Minibinder design against a Colwelliaceae NADH-quinone reductase

The target was an NADH-quinone reductase from Colwelliaceae, possibly a single domain of it. Its site spanned strands, helices and a long C-terminal loop, mixing hydrophobic and polar side chains.

Target sequence: MDLTIKSFEGNIYLITENGAIVTGKDNNPLRFDSISEIKEYYRGNMPDRVSLEQHTPYDEMCGLQSSTEPLTLRLQW

Starting design, an 88-residue minibinder: DEKEELIRELEELFELQFREFENDEEYRENIREIYRRYRKYRKGSIKALKRILRLLYNIHAFKGEISDEIERKFRRVEELLERLLRQQ

Backbone model:
């Protein structure tokens, strides 16, 4: 599975699996407070590929398209 | 000025990370990619530079190891960034 970690300001992290946002029981996106929480979430179920996206959450929260695109990096688990 | 000091401290942070990870080419390549994006932003907004710093922090958090020297530099750069953001 291809994991993407979306990092936002304020220690907010969301994740996607194969491009699909991971949601909690209430169908809202599952929120993490740290990279460590995400690594623990996948303990014993390591993804095949991991990418990190750094976002500017304020512009994206309002649904506006910012001229600043997220920076995406491939990580080694 | 404070922005000039921020740039100087951030450049030092990039240099320290290259030295810290001399035997980890994959992380060095990630730092090079962040540096390329940083060069586009350093004449731009303080918010863009904060995004650069957060990205650097996240790759270190993912690796799970950070030296005291790098930790101190992150704190210094973050302090300068926050002061500049308050002035906007």
């Amino acid at each position: 599975m291809d994991l993407t970690i979306k990092s936002f300001e304020g220690n907010i992290y969301l994740i996607t699996e194969n491009g699909a946002i991971v949601t909690g029981k209430d169908n809202n996106p599952l929120r993490f407070d740290s990279i460590s929480e995400i690594k623990e979430y996948y303990r014993g179920n390591m993804p095949d590929r991991v990418s990190l996206e750094q976002h500017t959450p304020y512009d994206e929260m309002c649904g506006l398209q910012s001229s600043t695109e997220p920076l995406t990096l491939r990580l080694q688990w | 000025d404070e922005k000039e000091e921020l740039i100087r401290e951030l450049e030092e942070l990039f240099e320290l990370q290259f030295r810290e990870f001399e035997n980890d080419e994959e992380y060095r390549e990630n730092i090079r990619e962040i540096y390329r994006r940083y060069r586009k932003y350093r004449k731009g907004s303080i918010k863009a530079l904060k995004r650069i710093l957060r990205l650097l922090y996240n790759i270190h958090a993912f690796k799970g190891e950070i030296s005291d020297e790098i930790e101190r530099k992150f704190r210094r750069v973050e302090e300068l960034l926050e002061r500049l953001l308050r002035q906007q």

The binder faced the target with helices 2 and 3. All structures and outcomes here were predicted by a model, and none was measured in an experiment. A script made each candidate by editing the reference, meaning the best design so far. Edited residues always belong to the binder.

1. F62A removed a helix 3 ring that lay among target I5, I35, K39, V50, L75, Q76 and W77. Computed binding went down. Alanine kept only the L75 contact and a backbone hydrogen bond to K39, probably leaving this largely hydrophobic pocket underfilled.

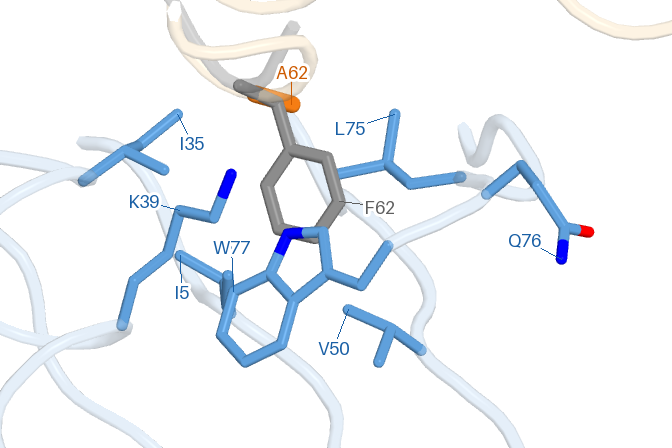
F62A among target I5, I35, K39, V50, L75 and W77, with the old side chain gray, the new one orange and target residues blue. The close-ups each come from a single predicted structure, whose polar contacts are dashed; some don't hold up in repeat predictions, and the text doesn't count them.

2. R51A shortened a helix 3 arginine that hydrogen-bonded to the backbone of target E69. The edit was predicted to be neutral, and the reference stayed. Alanine rested against target T56 instead, suggesting that the original bond was dispensable here.

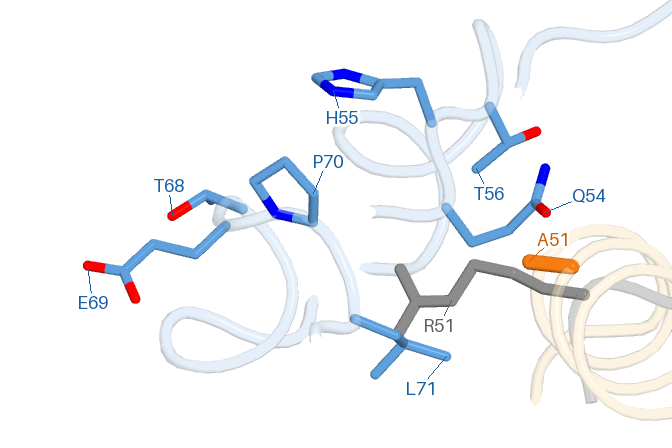
R51A near target T56, T68 and E69.

3. A61L enlarged a helix 3 residue that sat against target I35. The candidate was predicted to bind more weakly. Leucine only grazed target Y13 and I35, although binder I59 gained contact with target L73. The position may suit a small side chain.

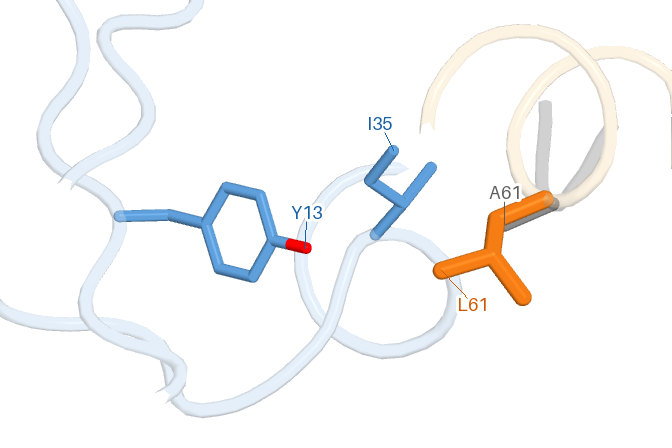
A61L beside target Y13 and I35.

4. E33Q in helix 2 came with R51I and L55F in helix 3. On the target, E33 had touched L73, R51 the E69 backbone, and L55 a patch of L52, Q54, L71 and L73. The set was predicted to be deleterious. Q33 and F55 kept those partners, but I51 made only faint contact, and binder K50 lost its salt bridge to target E9. No single edit could be blamed.

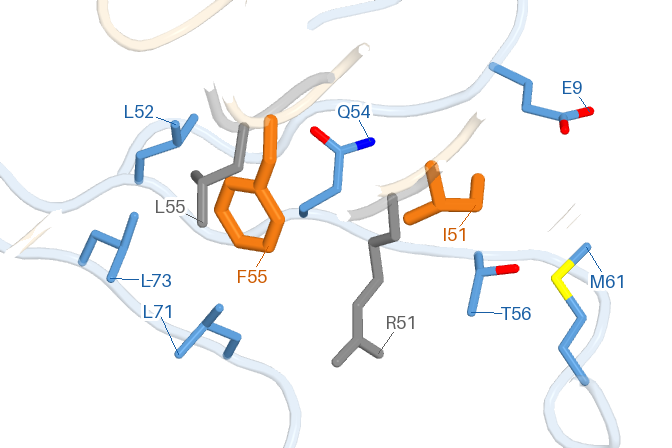
R51I and L55F near target E9, L52, Q54, L71 and L73.

5. R37Y replaced a helix 2 arginine lying against target L71. Computed binding went up, and this candidate became the reference. Tyrosine touched the same leucine, so no new contact explained the gain, though a ring may cover a hydrophobic neighbour better than a flexible, charged chain.

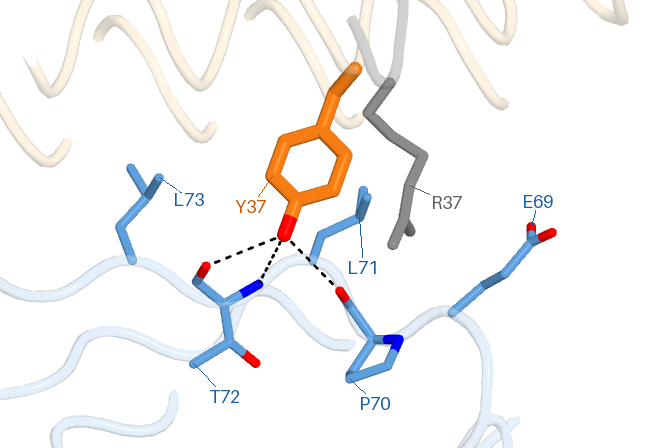
R37Y beside target E69, L71 and L73.

6. E26Q changed a helix 2 residue touching target Q76, and K47Y a helix 3 lysine with no lasting contact. The pair was predicted to be beneficial and was carried forward. Q26 added packing and a backbone hydrogen bond at target R74, while Y47 met target Y58. Binder K40 gained a salt bridge to target E69, and binder Y41 engaged target T68 and the E69 backbone. The broader interface probably helped, but neither edit was tested alone.

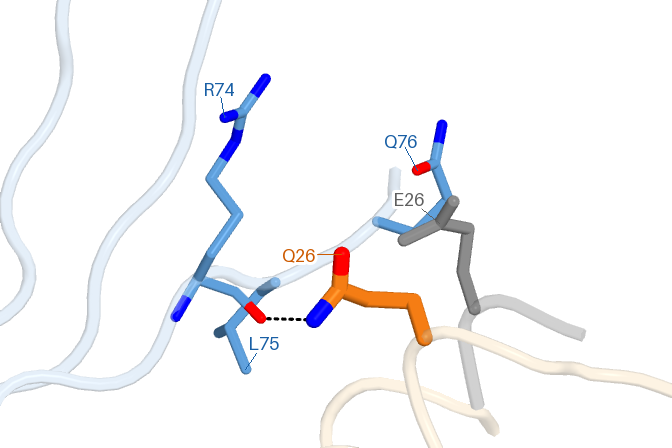
E26Q beside target R74, L75 and Q76.

7. E33I, A48Q and F62A were combined. E33 had contacted target L71 and L73, A48 in helix 3 had brushed target T68, and F62 had filled its pocket. Predicted binding weakened. I33 kept only L73, Q48 found no stable partner, and A62 gave up most of the pocket, a plausible cause given candidate 1. Binder K40 and Y41 also lost their bonds to target E69.

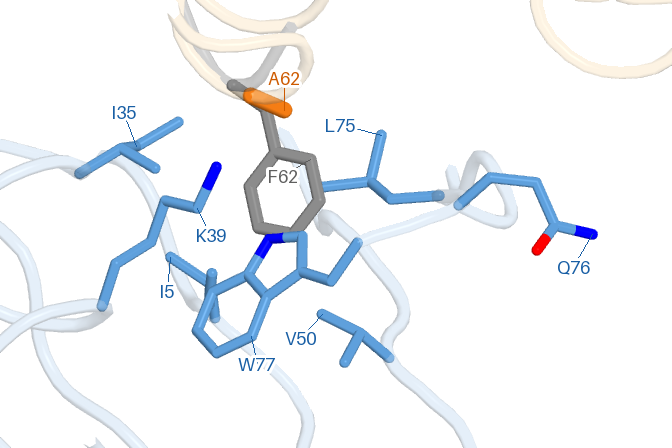
F62A among target I5, I35, V50, L75 and W77.

8. K40R in helix 2 accompanied R51A and N58D in helix 3. K40 had paired with target E69, R51 now reached target Q54, T56 and D59, and N58 hydrogen-bonded to target S7, Y13 and Q54. Computed binding fell. The salt bridges to E69 and D59 disappeared, and D58 lost the Q54 bond, perhaps because aspartate lacks asparagine's side-chain donor. Any of these losses could have contributed.

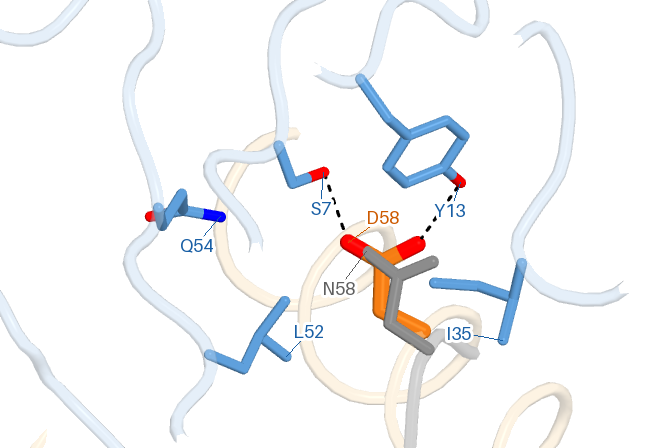
N58D near target S7, Y13, L52 and Q54.

9. N58D and F62A altered both the residue bonded to target S7, Y13 and Q54 and the ring in the pocket. The candidate was predicted to bind far more weakly. Of those bonds, D58 retained only the one to Y13, and A62 left most of the pocket untouched. The drop exceeded that of F62A alone, hinting at a cost from N58D, although the references differed.

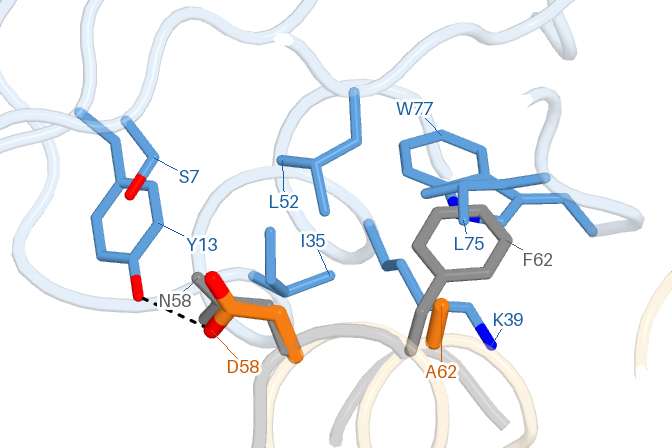
F62A and N58D near target S7, Y13, I35, L75 and W77.

10. Y41T in helix 2, L55Q and F62L replaced residues that touched, respectively, target T68 and E69, target Q54 and L73, and the pocket. Together they were predicted to be strongly deleterious. The binder could not be placed reliably, so no contacts explained the result. Removing two rings and making a leucine polar may have cost too much packing.

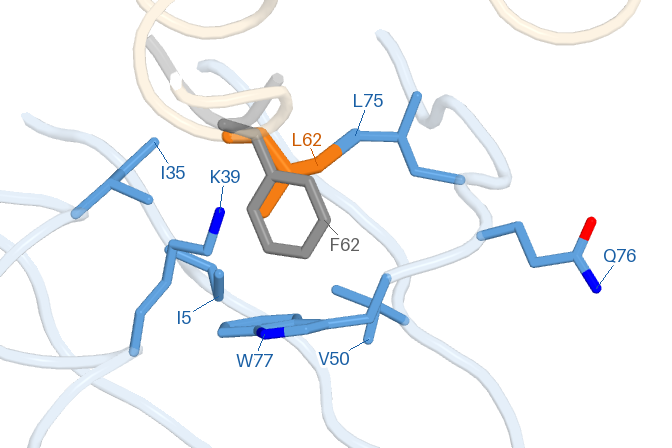
F62L with target I5, I35, V50, L75 and W77.

11. K40V, L55I and K63G came together. K40 had paired with target E69, L55 had touched target Q54 and L73, and K63 in helix 3 had skimmed target K39. Computed binding dropped steeply. I55 kept its partners and added target L71, but V40 and G63 made no lasting contact, and binder Y41 loosened from the target loop. The lost salt bridge, or helix destabilization by glycine and beta-branched residues, could have been responsible.

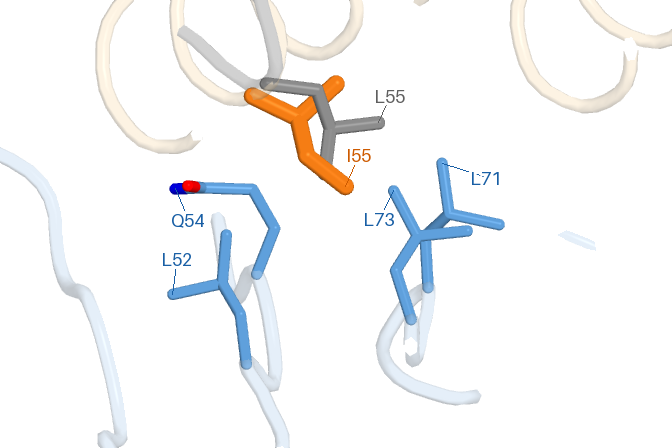
L55I beside target L52, Q54, L71 and L73.

12. N30R lengthened a helix 2 residue that touched target L73 and hydrogen-bonded to the target R74 backbone. This single edit was predicted to be highly deleterious. R30 kept the bond but shifted its packing to target L75, and binder Q26 lost its hold on R74. Arginine was probably too long to share that stretch with its neighbour.

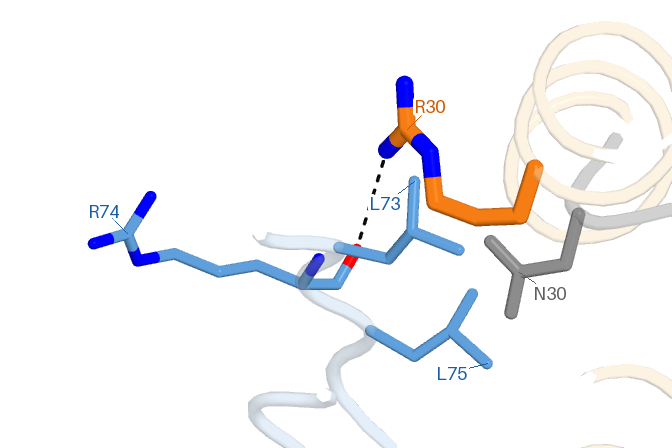
N30R beside target L73, R74 and L75.

13. N30D, K40L and Y47K changed the residues contacting target L73 and R74, target E69, and target Y58, respectively. Much weaker binding was predicted. D30 still touched L73, but both it and binder Q26 lost their bonds to the R74 backbone. L40 had no stable partner, and K47 only brushed target D59. Aspartate may be a poor partner for that backbone, though its effect was not isolated.

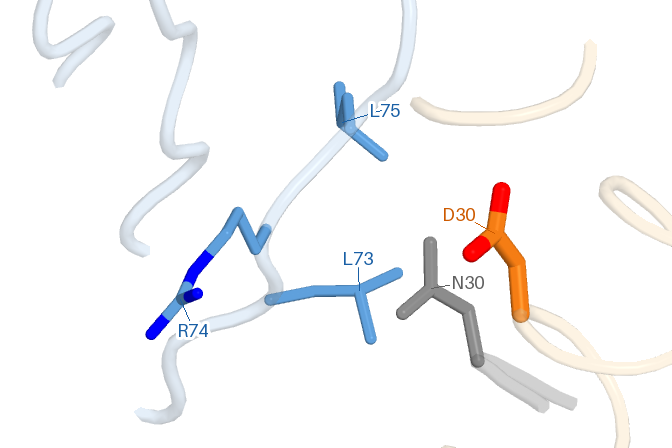
N30D beside target L73, R74 and L75.

14. N58D, F62A and K63A altered the asparagine bonded to target S7, Y13 and Q54, the pocket ring, and the lysine near target K39. Computed binding went down sharply. D58 lost the Q54 bond, A62 packed against only target I35 and L75, and A63 made no persistent contact. As in candidate 9, weakening adjacent polar and hydrophobic contacts together was a likely cause.

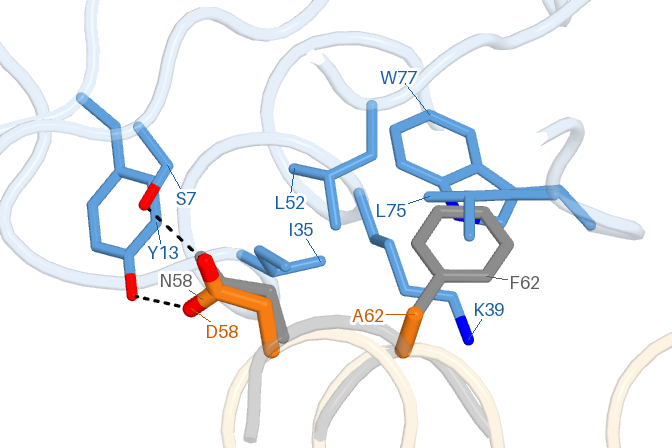
F62A and N58D with target S7, Y13, I35, K39 and L75.

15. E33Q, R51K and I59V were conservative edits. E33 had touched target L71 and L73, R51 target Q54, T56 and D59, and I59 in helix 3 target L75. Predicted to bind more tightly, this candidate became the reference. K51 kept the D59 salt bridge and added a hydrogen bond to target T68, while binder Y37 gained contacts with T68 and the target E69 backbone. Q33 kept L73, and V59 made only light contact. A closer fit to the loop may explain the gain, which belonged to the set.

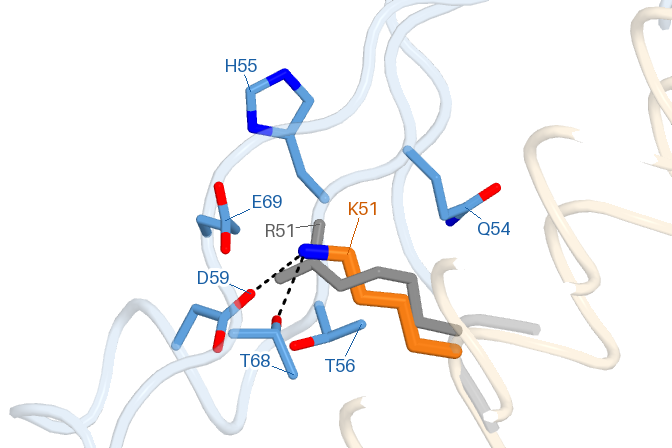
R51K near target Q54, T56, D59 and T68.

16. Y37R, K51A and Y57R were combined. Y37 had engaged target T68, E69 and L71, K51 target Q54, T56, D59 and T68, and Y57 in helix 3 had grazed target Y13. The combination was predicted to be deleterious. R37 kept L71 and paired with D59, A51 made only a backbone bond to Q54, and R57 lacked a steady partner. Binder K40 and Y41 lost their bonds to E69, so the new salt bridge apparently could not offset a looser hold on the loop.

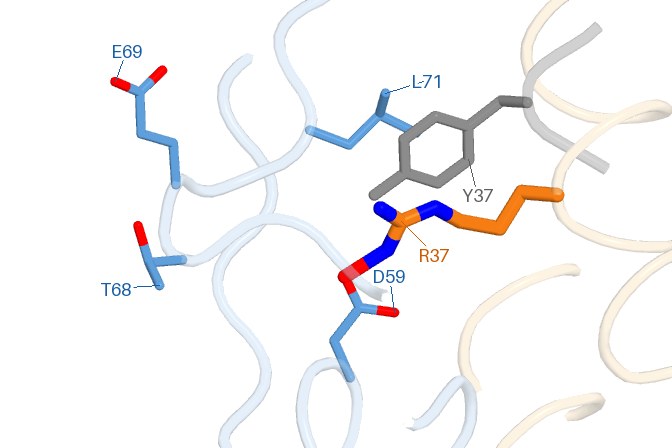
Y37R near target D59, T68, E69 and L71.

17. R54F, L55K and Y57H all lay in helix 3, where R54 and L55 had rested on target Q54 and Y57 had brushed target Y13. Computed binding fell by a large margin. F54 made only glancing contacts, K55 kept Q54, and H57 had no lasting partner. The binder shifted, and its Y37 lost hydrogen bonds to the target loop. A charge near the target's leucines may have contributed, but the edits were not separated.

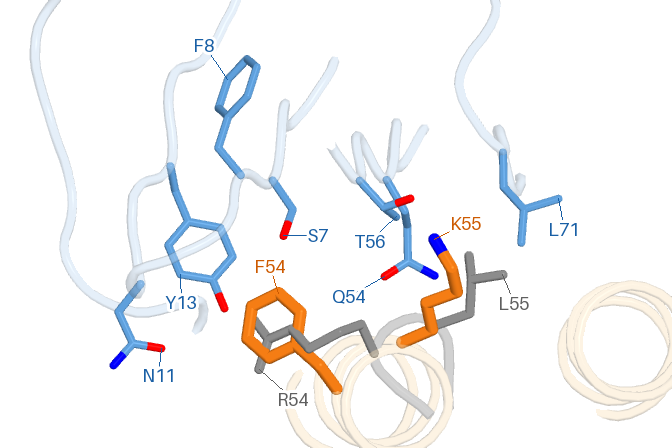
R54F and L55K near target S7, Y13, Q54 and L71.

18. I7L, at a helix 1 position without steady target contact, joined K51A and N58D. K51 had reached target Q54, T56, D59 and T68, and N58 had bonded to target S7, Y13 and Q54. The candidate was predicted to bind more weakly. A51 kept only T56, D58 lost the Q54 bond, and binder Y37 let go of T68. These polar losses seemed a likelier cause than I7L.

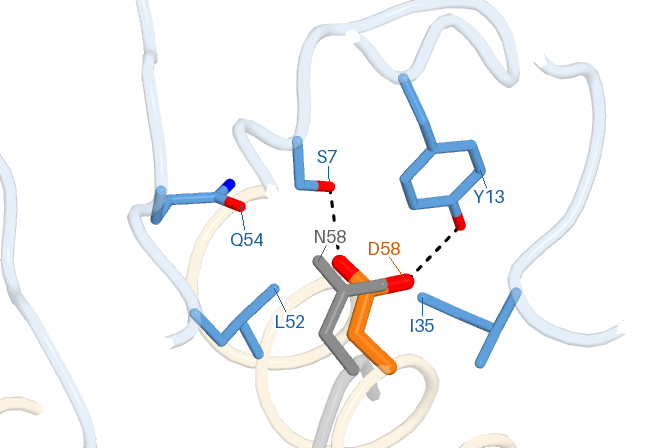
N58D beside target S7, Y13, L52 and Q54.

The best design overall was candidate 15, which carried E26Q, E33Q, R37Y, K47Y, R51K and I59V and was predicted to bind far more tightly than the starting design.

Final sequence: DEKEELIRELEELFELQFREFENDEQYRENIRQIYRYYRKYRKGSIYALKKILRLLYNVHAFKGEISDEIERKFRRVEELLERLLRQQ

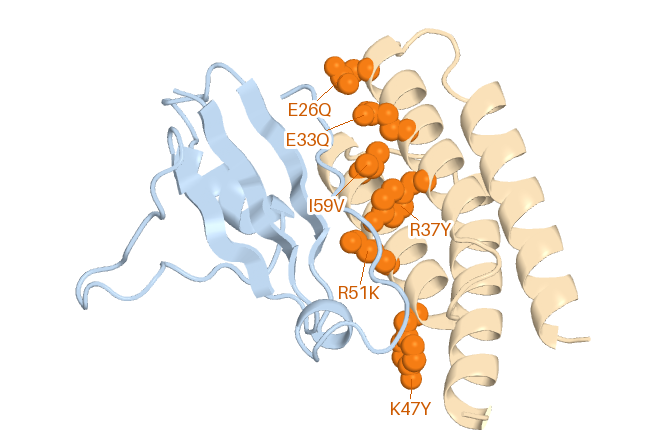
The whole final complex, with the target pale blue, the binder pale orange and side chains that differ from the start as orange spheres.

On binder helix 3, the predictions favored phenylalanine at 62 to fill the hydrophobic pocket, a small residue at 61 against target I35, and asparagine at 58 to bond with target S7, Y13 and Q54. The best design also had leucine at 55, lysine at 51 between target D59 and T68, and tyrosine at 47 against target Y58. Support for these choices at 47, 51, 55 and 58 came only from combined edits, and alanine at 51 was neutral in the starting design.

On binder helix 2, the predictions favored side chains that followed the target's C-terminal loop: neutral amides at 26 and 30 for the target R74 backbone, tyrosines at 37 and 41 around target T68 and E69, and lysine at 40 opposite E69. Of these, only 30 and 37 were tested alone. The clearest changes to avoid were shrinking 62, adding bulk at 61 and placing arginine at 30. Combinations that put aspartate at 30 or 58, or replaced binder K40 or L55, also consistently lowered computed binding.